Side-chain replacements in a minibinder against a Thermaerobacter nucleotidyltransferase domain-containing protein

A tryptophan, with a second one a helical turn away, marked the site on this target, a nucleotidyltransferase domain-containing protein from Thermaerobacter. Around the pair lay a largely helical surface of mixed nonpolar and charged residues. All structures and binding effects here were computed from modelled interfaces, not measured.

Target sequence: MDEGLRRVFPAAADSEREALGMAVGRVLAEWDELDFALGFGSFFEGLPYRDLDVALHSRDGRPLDEATLAAIGRACERVVRLPVDVVDLVAAPLPLRFWASRGIALLVRNPERLADWKERTWLAYWDMAWMYRQQWRDLVRP

Starting binder: MTIIEKLKKKQKKIQKAEKKTKKLVRKAARQGDFEAEKTYLDLLDALEKADMYAEVAILRAEGKQ

The predicted pose of the binder on its target:
């Protein structure tokens, strides 16, 4: 019986974060449909954490199906022996994509494609903030 | 030193400044100093953008190897 709350682990050391990030990257490399993956969230930020957050982007730009996401998550968990939460960046809302874009790279098949995706994501996010400010100004103008 | 190594070194300096600035934000918040807190949050935002563009520059340099 699981009576407890989900366990919170103390912040991981730099060397542990690096080693586990590399281990996850090696698992992810076996999945040809992935173009890149990013580590984000509390674990990779060096804070107390409940799981490893792993963001995935498909090679063809289409959403990964749920069975594939679940299989990837389980494969990562078997290697790192910690809970792993996988996120599909193609399907994710823009704020989540922005957060993940500031993470560390776990798998990079083509650095320029990752760079382009990061820049597009950032510009879209910042443009969203600008549009809200402009919308407000238009509503209050005489 | 290679251009990639130089870029990574510059990025690390930016990241150290981010960590220092985050501490200043928390200190200002604990003290109730709203004006200082806002100032440090603005600085942190600028540092985070610089870090992000350094990351893109590194990736593009890596792609040309």
């Amino acid at each position: 019986m699981d009576e407890g709350l989900r366990r919170v682990f103390p912040a991981a050391a730099d060397s542990e974060r690096e080693a586990l990030g590399m281990a996850v990257g090696r698992v992810l490399a076996e999945w040809d449909e992935l173009d890149f993956a990013l580590g984000f969230g509390s674990f990779f930020e060096g804070l107390p954490y409940r799981d490893l957050d792993v963001a995935l982007h498909s090679r063809d730009g289409r959403p990964l199906d749920e069975a594939t996401l679940a299989a990837i998550g389980r494969a990562c968990e078997r290697v790192v022996r910690l809970p792993v939460d996988v996120v599909d960046l193609v399907a994710a809302p823009l704020p989540l994509r922005f957060w993940a874009s500031r993470g560390i790279a776990l798998l990079v098949r083509n650095p320029e494609r990752l760079a382009d995706w990061k820049e597009r994501t950032w510009l879209a996010y910042w443009d969203m903030a600008w549009m809200y400010r402009q919308q407000w100004r238009d509503l209050v103008r005489p | 030193m290679t251009i990639i190594e130089k870029l990574k070194k510059k990025q690390k300096k930016i990241q150290k400044a981010e960590k220092k600035t985050k501490k200043l934000v928390r200190k200002a918040a604990r003290q109730g100093d709203f004006e200082a807190e806002k100032t440090y949050l603005d600085l942190l935002d600028a540092l985070e953008k610089a870090d992000m563009y350094a990351e893109v520059a590194i990736l593009r340099a890596e792609g040309k190897q």

The 65-residue binder met the target with its second helix, where all edited positions lay unless noted. Every replacement was in the binder, and the contact partners named belong to the target. Each round was compared with the parent sequence, meaning the best design up to that point.

Round 1 tried E55Y, at a glutamate that only grazed the target's Lys118. The replacement was predicted to be deleterious. The variant could not be placed reliably, so its contacts were unknown, but a bulky, neutral ring may have suited the nearby lysine less than a carboxylate did.

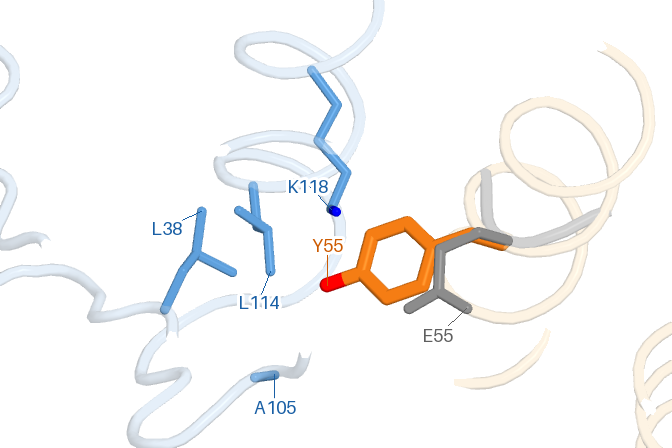
E55Y laid onto the parent's pose, with the old side chain gray, the new one orange, and target residues Leu38, Ala105, Leu114 and Lys118 blue. Only one of the repeated predictions is pictured each time, with dashes for its possible hydrogen bonds; the description keeps to bonds found in a majority of the models.

In round 2, M52L replaced a methionine nestled against the target's Phe98, Arg102, Trp122 and Trp126. Predicted affinity fell, and no dependable pose emerged. Methionine is flexible and unbranched, so it probably threaded between the aromatic rings in a way that forked leucine could not.

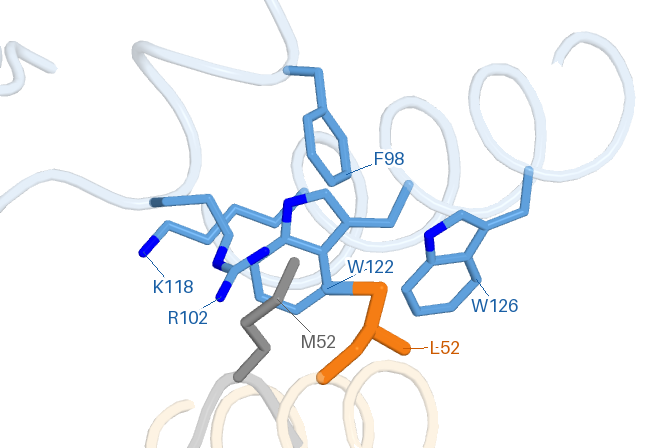
M52L with target residues Phe98, Arg102, Lys118, Trp122 and Trp126.

Round 3 made Y53A, removing a ring that rested on the target's Trp126. This gave a poorer predicted binder with an uncertain placement. Alanine's methyl group was presumably too small to stand in for the aromatic contact.

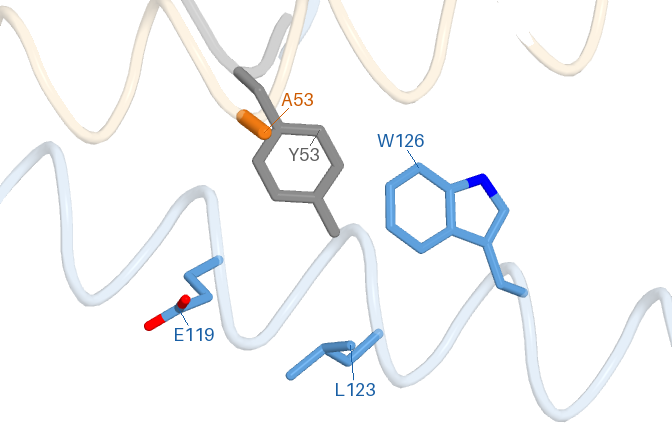
Y53A near target residues Glu119, Leu123 and Trp126.

Round 4 combined Y53W + L59I + E62R + G63S. Tyr53 had touched Trp126, while Leu59 lay against the target's Pro111, Leu114, Ala115 and Lys118. Glu62 leaned on Pro111, and Gly63 brushed Pro111 and Glu112. The set was predicted to destabilize the complex. Without a trustworthy pose, the loss could not be traced to any one replacement.

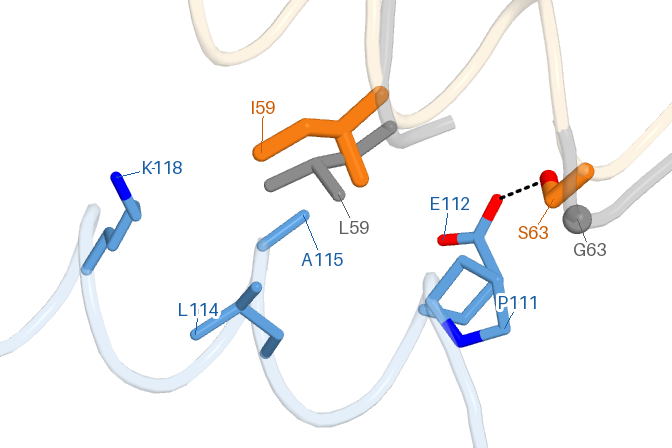
L59I and G63S with target residues Pro111, Glu112, Leu114, Ala115 and Lys118.

Round 5 brought E18L + E48D + M52A + Y53K. Glu18, in the first helix, had no regular partner, Glu48 formed a salt bridge with the target's Arg102, and Met52 and Tyr53 covered the aromatic patch. Predicted affinity dropped, and the binding geometry was unresolved. Stripping two large side chains from that patch was a plausible cause, though not an isolated one.

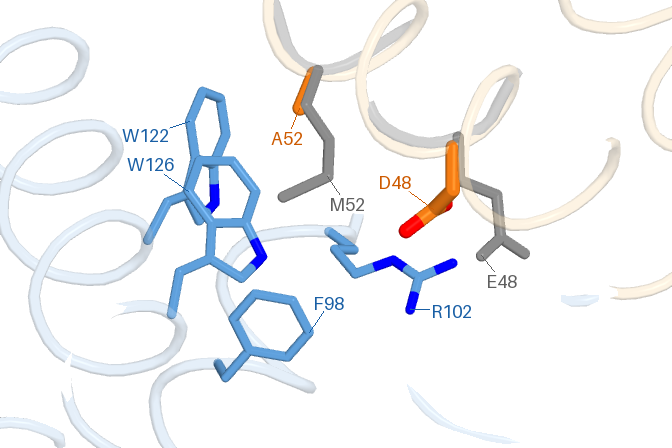
M52A and E48D laid onto the parent's pose, with target residues Phe98, Arg102, Trp122 and Trp126.

In round 6, I4V + E48D trimmed a first-helix isoleucine with no lasting target contact and shortened the acid paired with Arg102. The pair was predicted to be deleterious, and no clear pose resulted. Aspartate keeps the charge with less reach, but its effect could not be separated from the valine's.

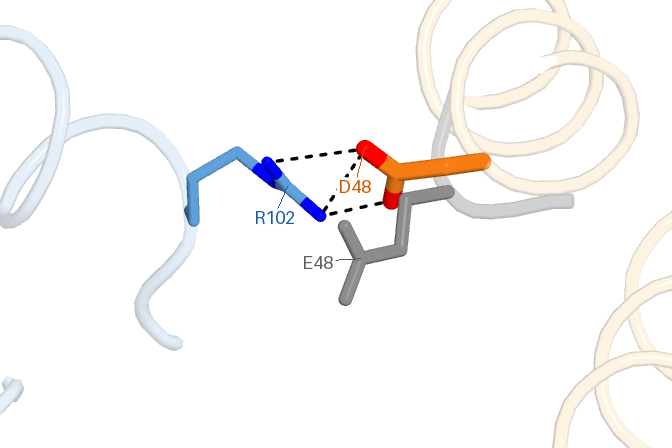
E48D beside the target's Arg102.

Round 7 tested Y53N, again at the tyrosine lying on Trp126. The variant was a poorer predicted binder and could not be positioned with confidence. A small polar amide likely offered the tryptophan too little surface.

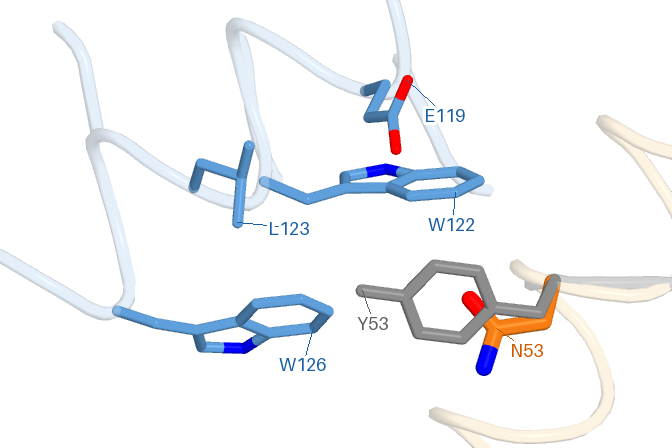
Y53N laid onto the parent's pose, with target residues Glu119, Trp122, Leu123 and Trp126.

Round 8, L59I + E62V, changed two residues touching the target's Pro111, with the leucine also reaching Leu114, Ala115 and Lys118. Predicted affinity declined, leaving no reliable view of the new contacts. Both incoming residues branch close to the backbone, which may have strained the helix or spoiled its fit.

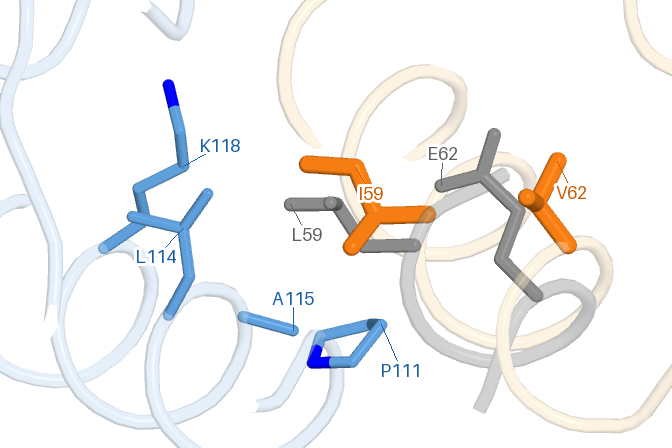
L59I and E62V with target residues Pro111, Leu114, Ala115 and Lys118.

Round 9 made E48D + M52Q + V56L + G63A. These altered the partner of Arg102, the methionine among the aromatics, a valine contacting the target's Ala115 and Trp122, and the glycine near Pro111. The combination was predicted to destabilize the complex, and its pose was doubtful. Polar glutamine may have been a poor match for the rings, although any of the four could have contributed.

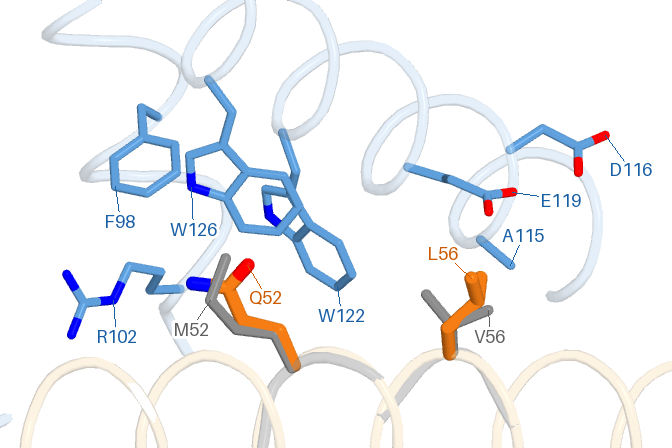
M52Q and V56L laid onto the parent's pose, with target residues including Phe98, Arg102, Ala115, Trp122 and Trp126.

In round 10, K49L + E55G replaced a lysine lying along the target's Trp126 and the glutamate skirting Lys118. Predicted affinity fell, so the starting design remained the parent sequence. No firm placement was found. Glycine tends to loosen helices, and leucine may have covered the ring less well than lysine's long chain.

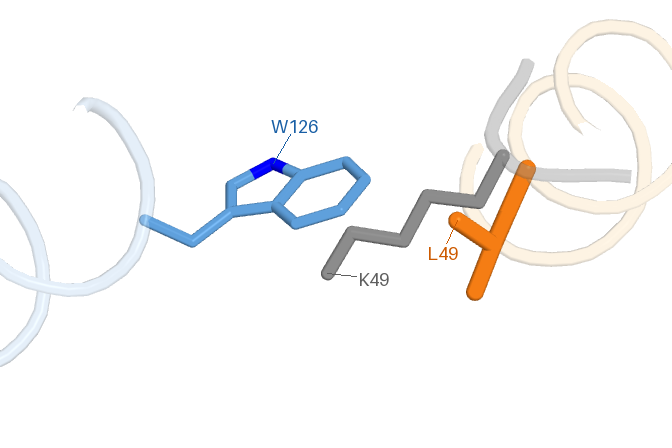
K49L beside the target's Trp126.

Round 11 tried V56I, adding one carbon to the valine that touched Ala115 and Trp122. This was predicted to be beneficial, and the variant became the parent sequence. Ile56 kept the contact with Trp122 and met the target's Glu119 in place of Ala115. The extra carbon probably filled the space beside the tryptophan more completely.

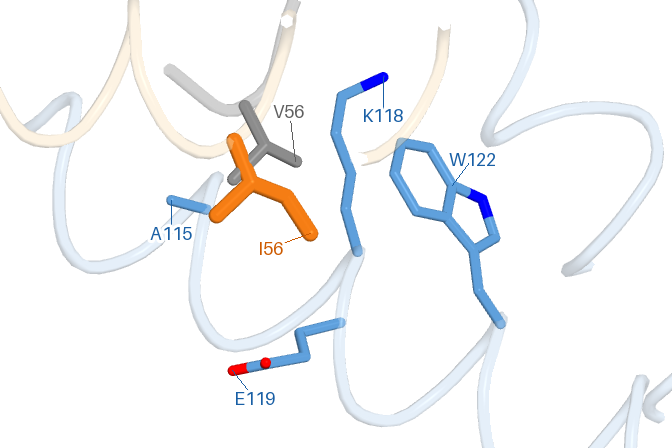
V56I with target residues Ala115, Lys118, Glu119 and Trp122.

Round 12 paired E48D + K64R. Glu48 had bridged to Arg102, whereas Lys64 had no consistent target contact. Predicted affinity rose, and both were carried forward. Asp48 retained the salt bridge and Arg64 found no steady partner, so the contacts did not explain the gain. E48D had also appeared in three losing combinations, suggesting that the accompanying residues mattered.

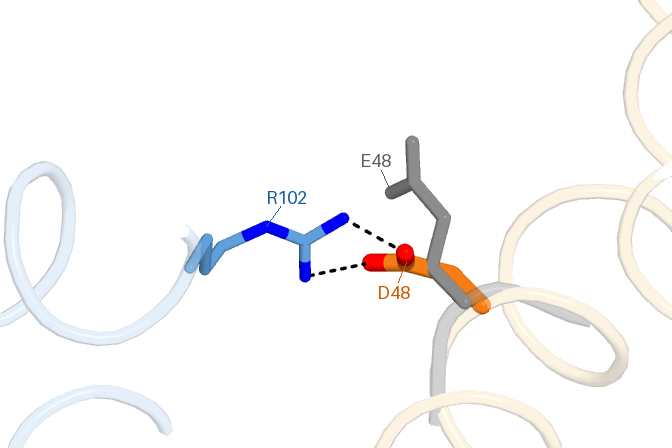
E48D with the target's Arg102.

Round 13 made E55D, shortening the glutamate at the edge of the target's Lys118. The result was a far poorer predicted binder, with no credible pose. Aspartate favors helices less than glutamate does, but the faint original contact could not account for so large a loss.

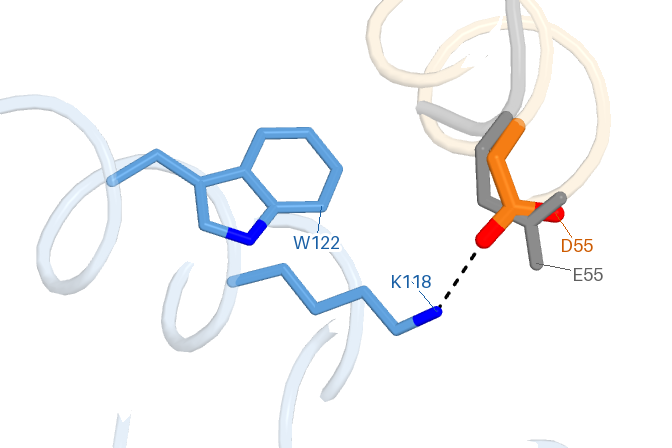
E55D near target residues Lys118 and Trp122.

In round 14, Y53H + E62R changed the tyrosine on Trp126 and the glutamate on Pro111. Predicted affinity fell sharply, and the new contacts could not be established. The smaller, more polar ring, the charge reversal, or both may have been responsible.

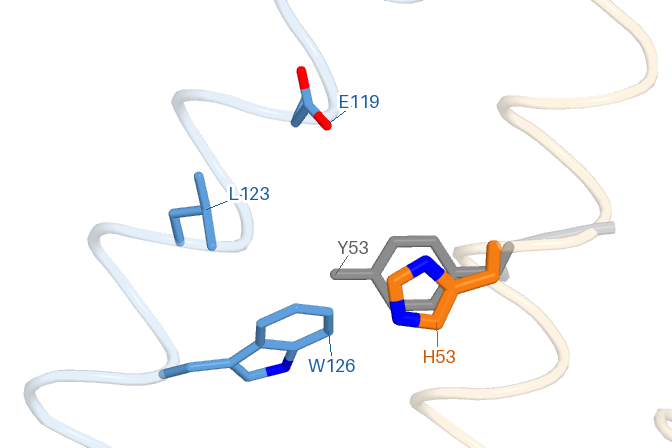
Y53H with target residues Glu119, Leu123 and Trp126.

Round 15 applied M52L + Y53E to the neighbors that covered the target's aromatic patch. They were predicted to destabilize the complex greatly. The pose was unreliable, but combining an already unfavorable leucine with an acid in place of a ring likely disrupted packing around the tryptophans.

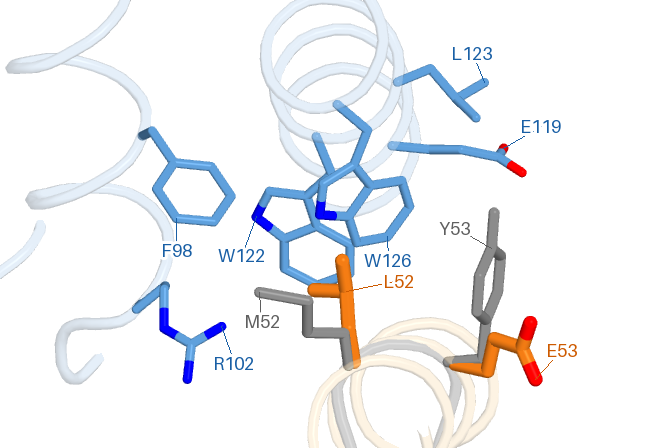
M52L and Y53E laid onto the parent's pose, with target residues Phe98, Arg102, Glu119, Trp122, Leu123 and Trp126.

Round 16 introduced L41S + D45E + A46T + E62M. Of the old residues, only Glu62 touched the target steadily, at Pro111. The set was predicted to stabilize the complex, and all four entered the parent sequence. Glu45 formed a salt bridge with the target's Arg133 and Met62 lay against Pro111, while Ser41 and Thr46 made no regular contact. A longer acid and a nonpolar partner for proline were both plausible contributors, but neither was tested alone.

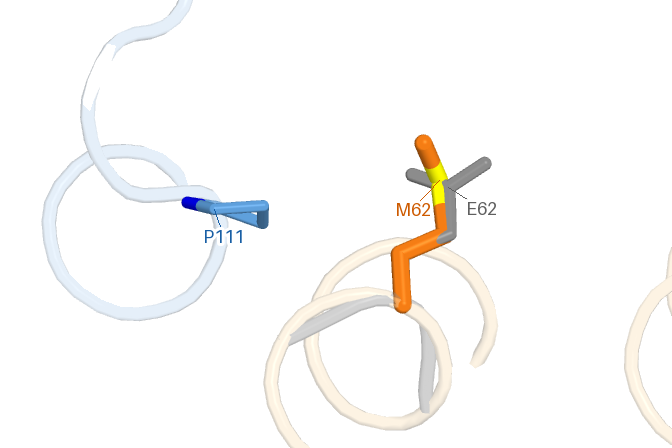
E62M beside the target's Pro111.

Round 17 tried K6R, at a first-helix lysine without a stable target contact. It was predicted to be neutral and was not kept. Arginine likewise had no partner, and preserving the charge away from the interface presumably changed little.

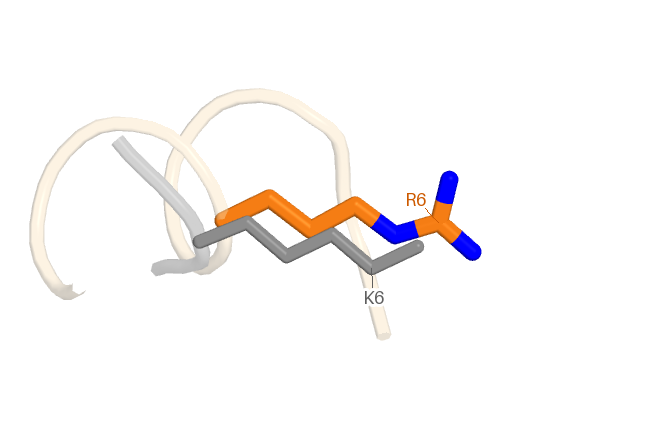
K6R, with no target residue close enough to be drawn.

Round 18 repeated E55D on the updated parent sequence, where Glu55 lightly touched Lys118 and Trp122. Predicted affinity was about unchanged, and glutamate stayed. Asp55 formed a salt bridge with Lys118 without any evident net benefit. The contrast with round 13 suggested that tolerance for this replacement depended on the rest of the binder.

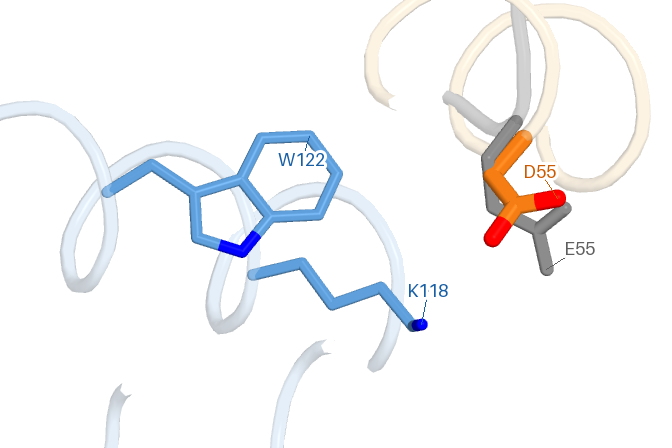
E55D with target residues Lys118 and Trp122.

Round 19 tested E18L alone, at the first-helix glutamate that had no persistent target contact. The variant was a better predicted binder and was kept. Leu18 had no such contact either, so the interface offered no explanation. Leucine may have steadied the binder's own fold, an effect that the other replacements in round 5 could have masked.

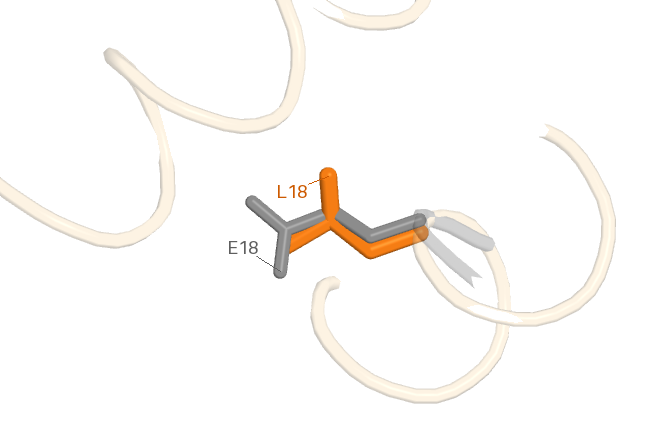
E18L, with no target residue near enough to appear.

The best design overall carried E18L + L41S + D45E + A46T + E48D + V56I + E62M + K64R. It was a far better predicted binder than the starting design, and its interface was modelled with confidence.

Final binder: MTIIEKLKKKQKKIQKALKKTKKLVRKAARQGDFEAEKTYSDLLETLDKADMYAEIAILRAMGRQ

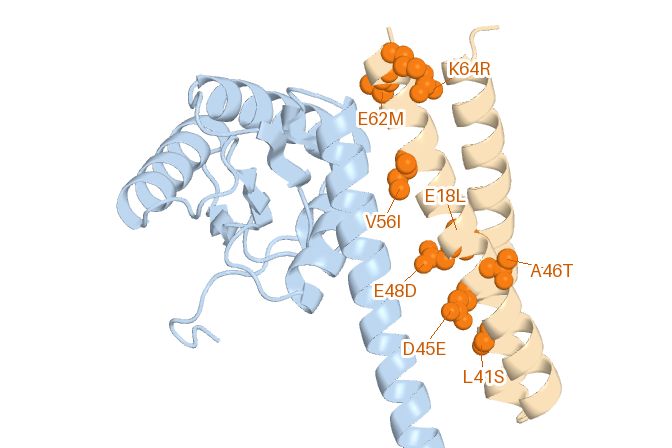
The whole final complex, with the target pale blue, the binder pale orange, and side chains that differ from the start as orange spheres.

For this target, the predictions favored a helix with a nonpolar stripe flanked by complementary charges. At its center, flexible Met52 met the target's Phe98, Arg102 and Trp122, and isoleucine did better than valine at binder position 56, beside Trp122 and Glu119. The long chain of Lys49 covered the target's Trp126. Farther along, Leu59 fitted against Pro111, Leu114, Ala115 and Lys118, with Met62 also on the proline.

The favored charges were acids at binder positions 48 and 55, facing Arg102 and Lys118, and an arginine at 60 that rested on Ala115 and bridged to Asp116 and Glu119, though that arginine was never varied. Glutamate was the safer acid at 55. The bridge from Glu45 to the target's Arg133 was not among the final contacts, and neither was Tyr53, yet every variant lacking that tyrosine had lower predicted affinity.

The predictions therefore argued against replacing Met52 or Tyr53 and against tyrosine at 55. Isoleucine at 59 and arginine at 62 also looked unfavorable, though only tested in combinations. Positions away from the interface were worth exploring, as was retesting a replacement once the parent sequence had changed.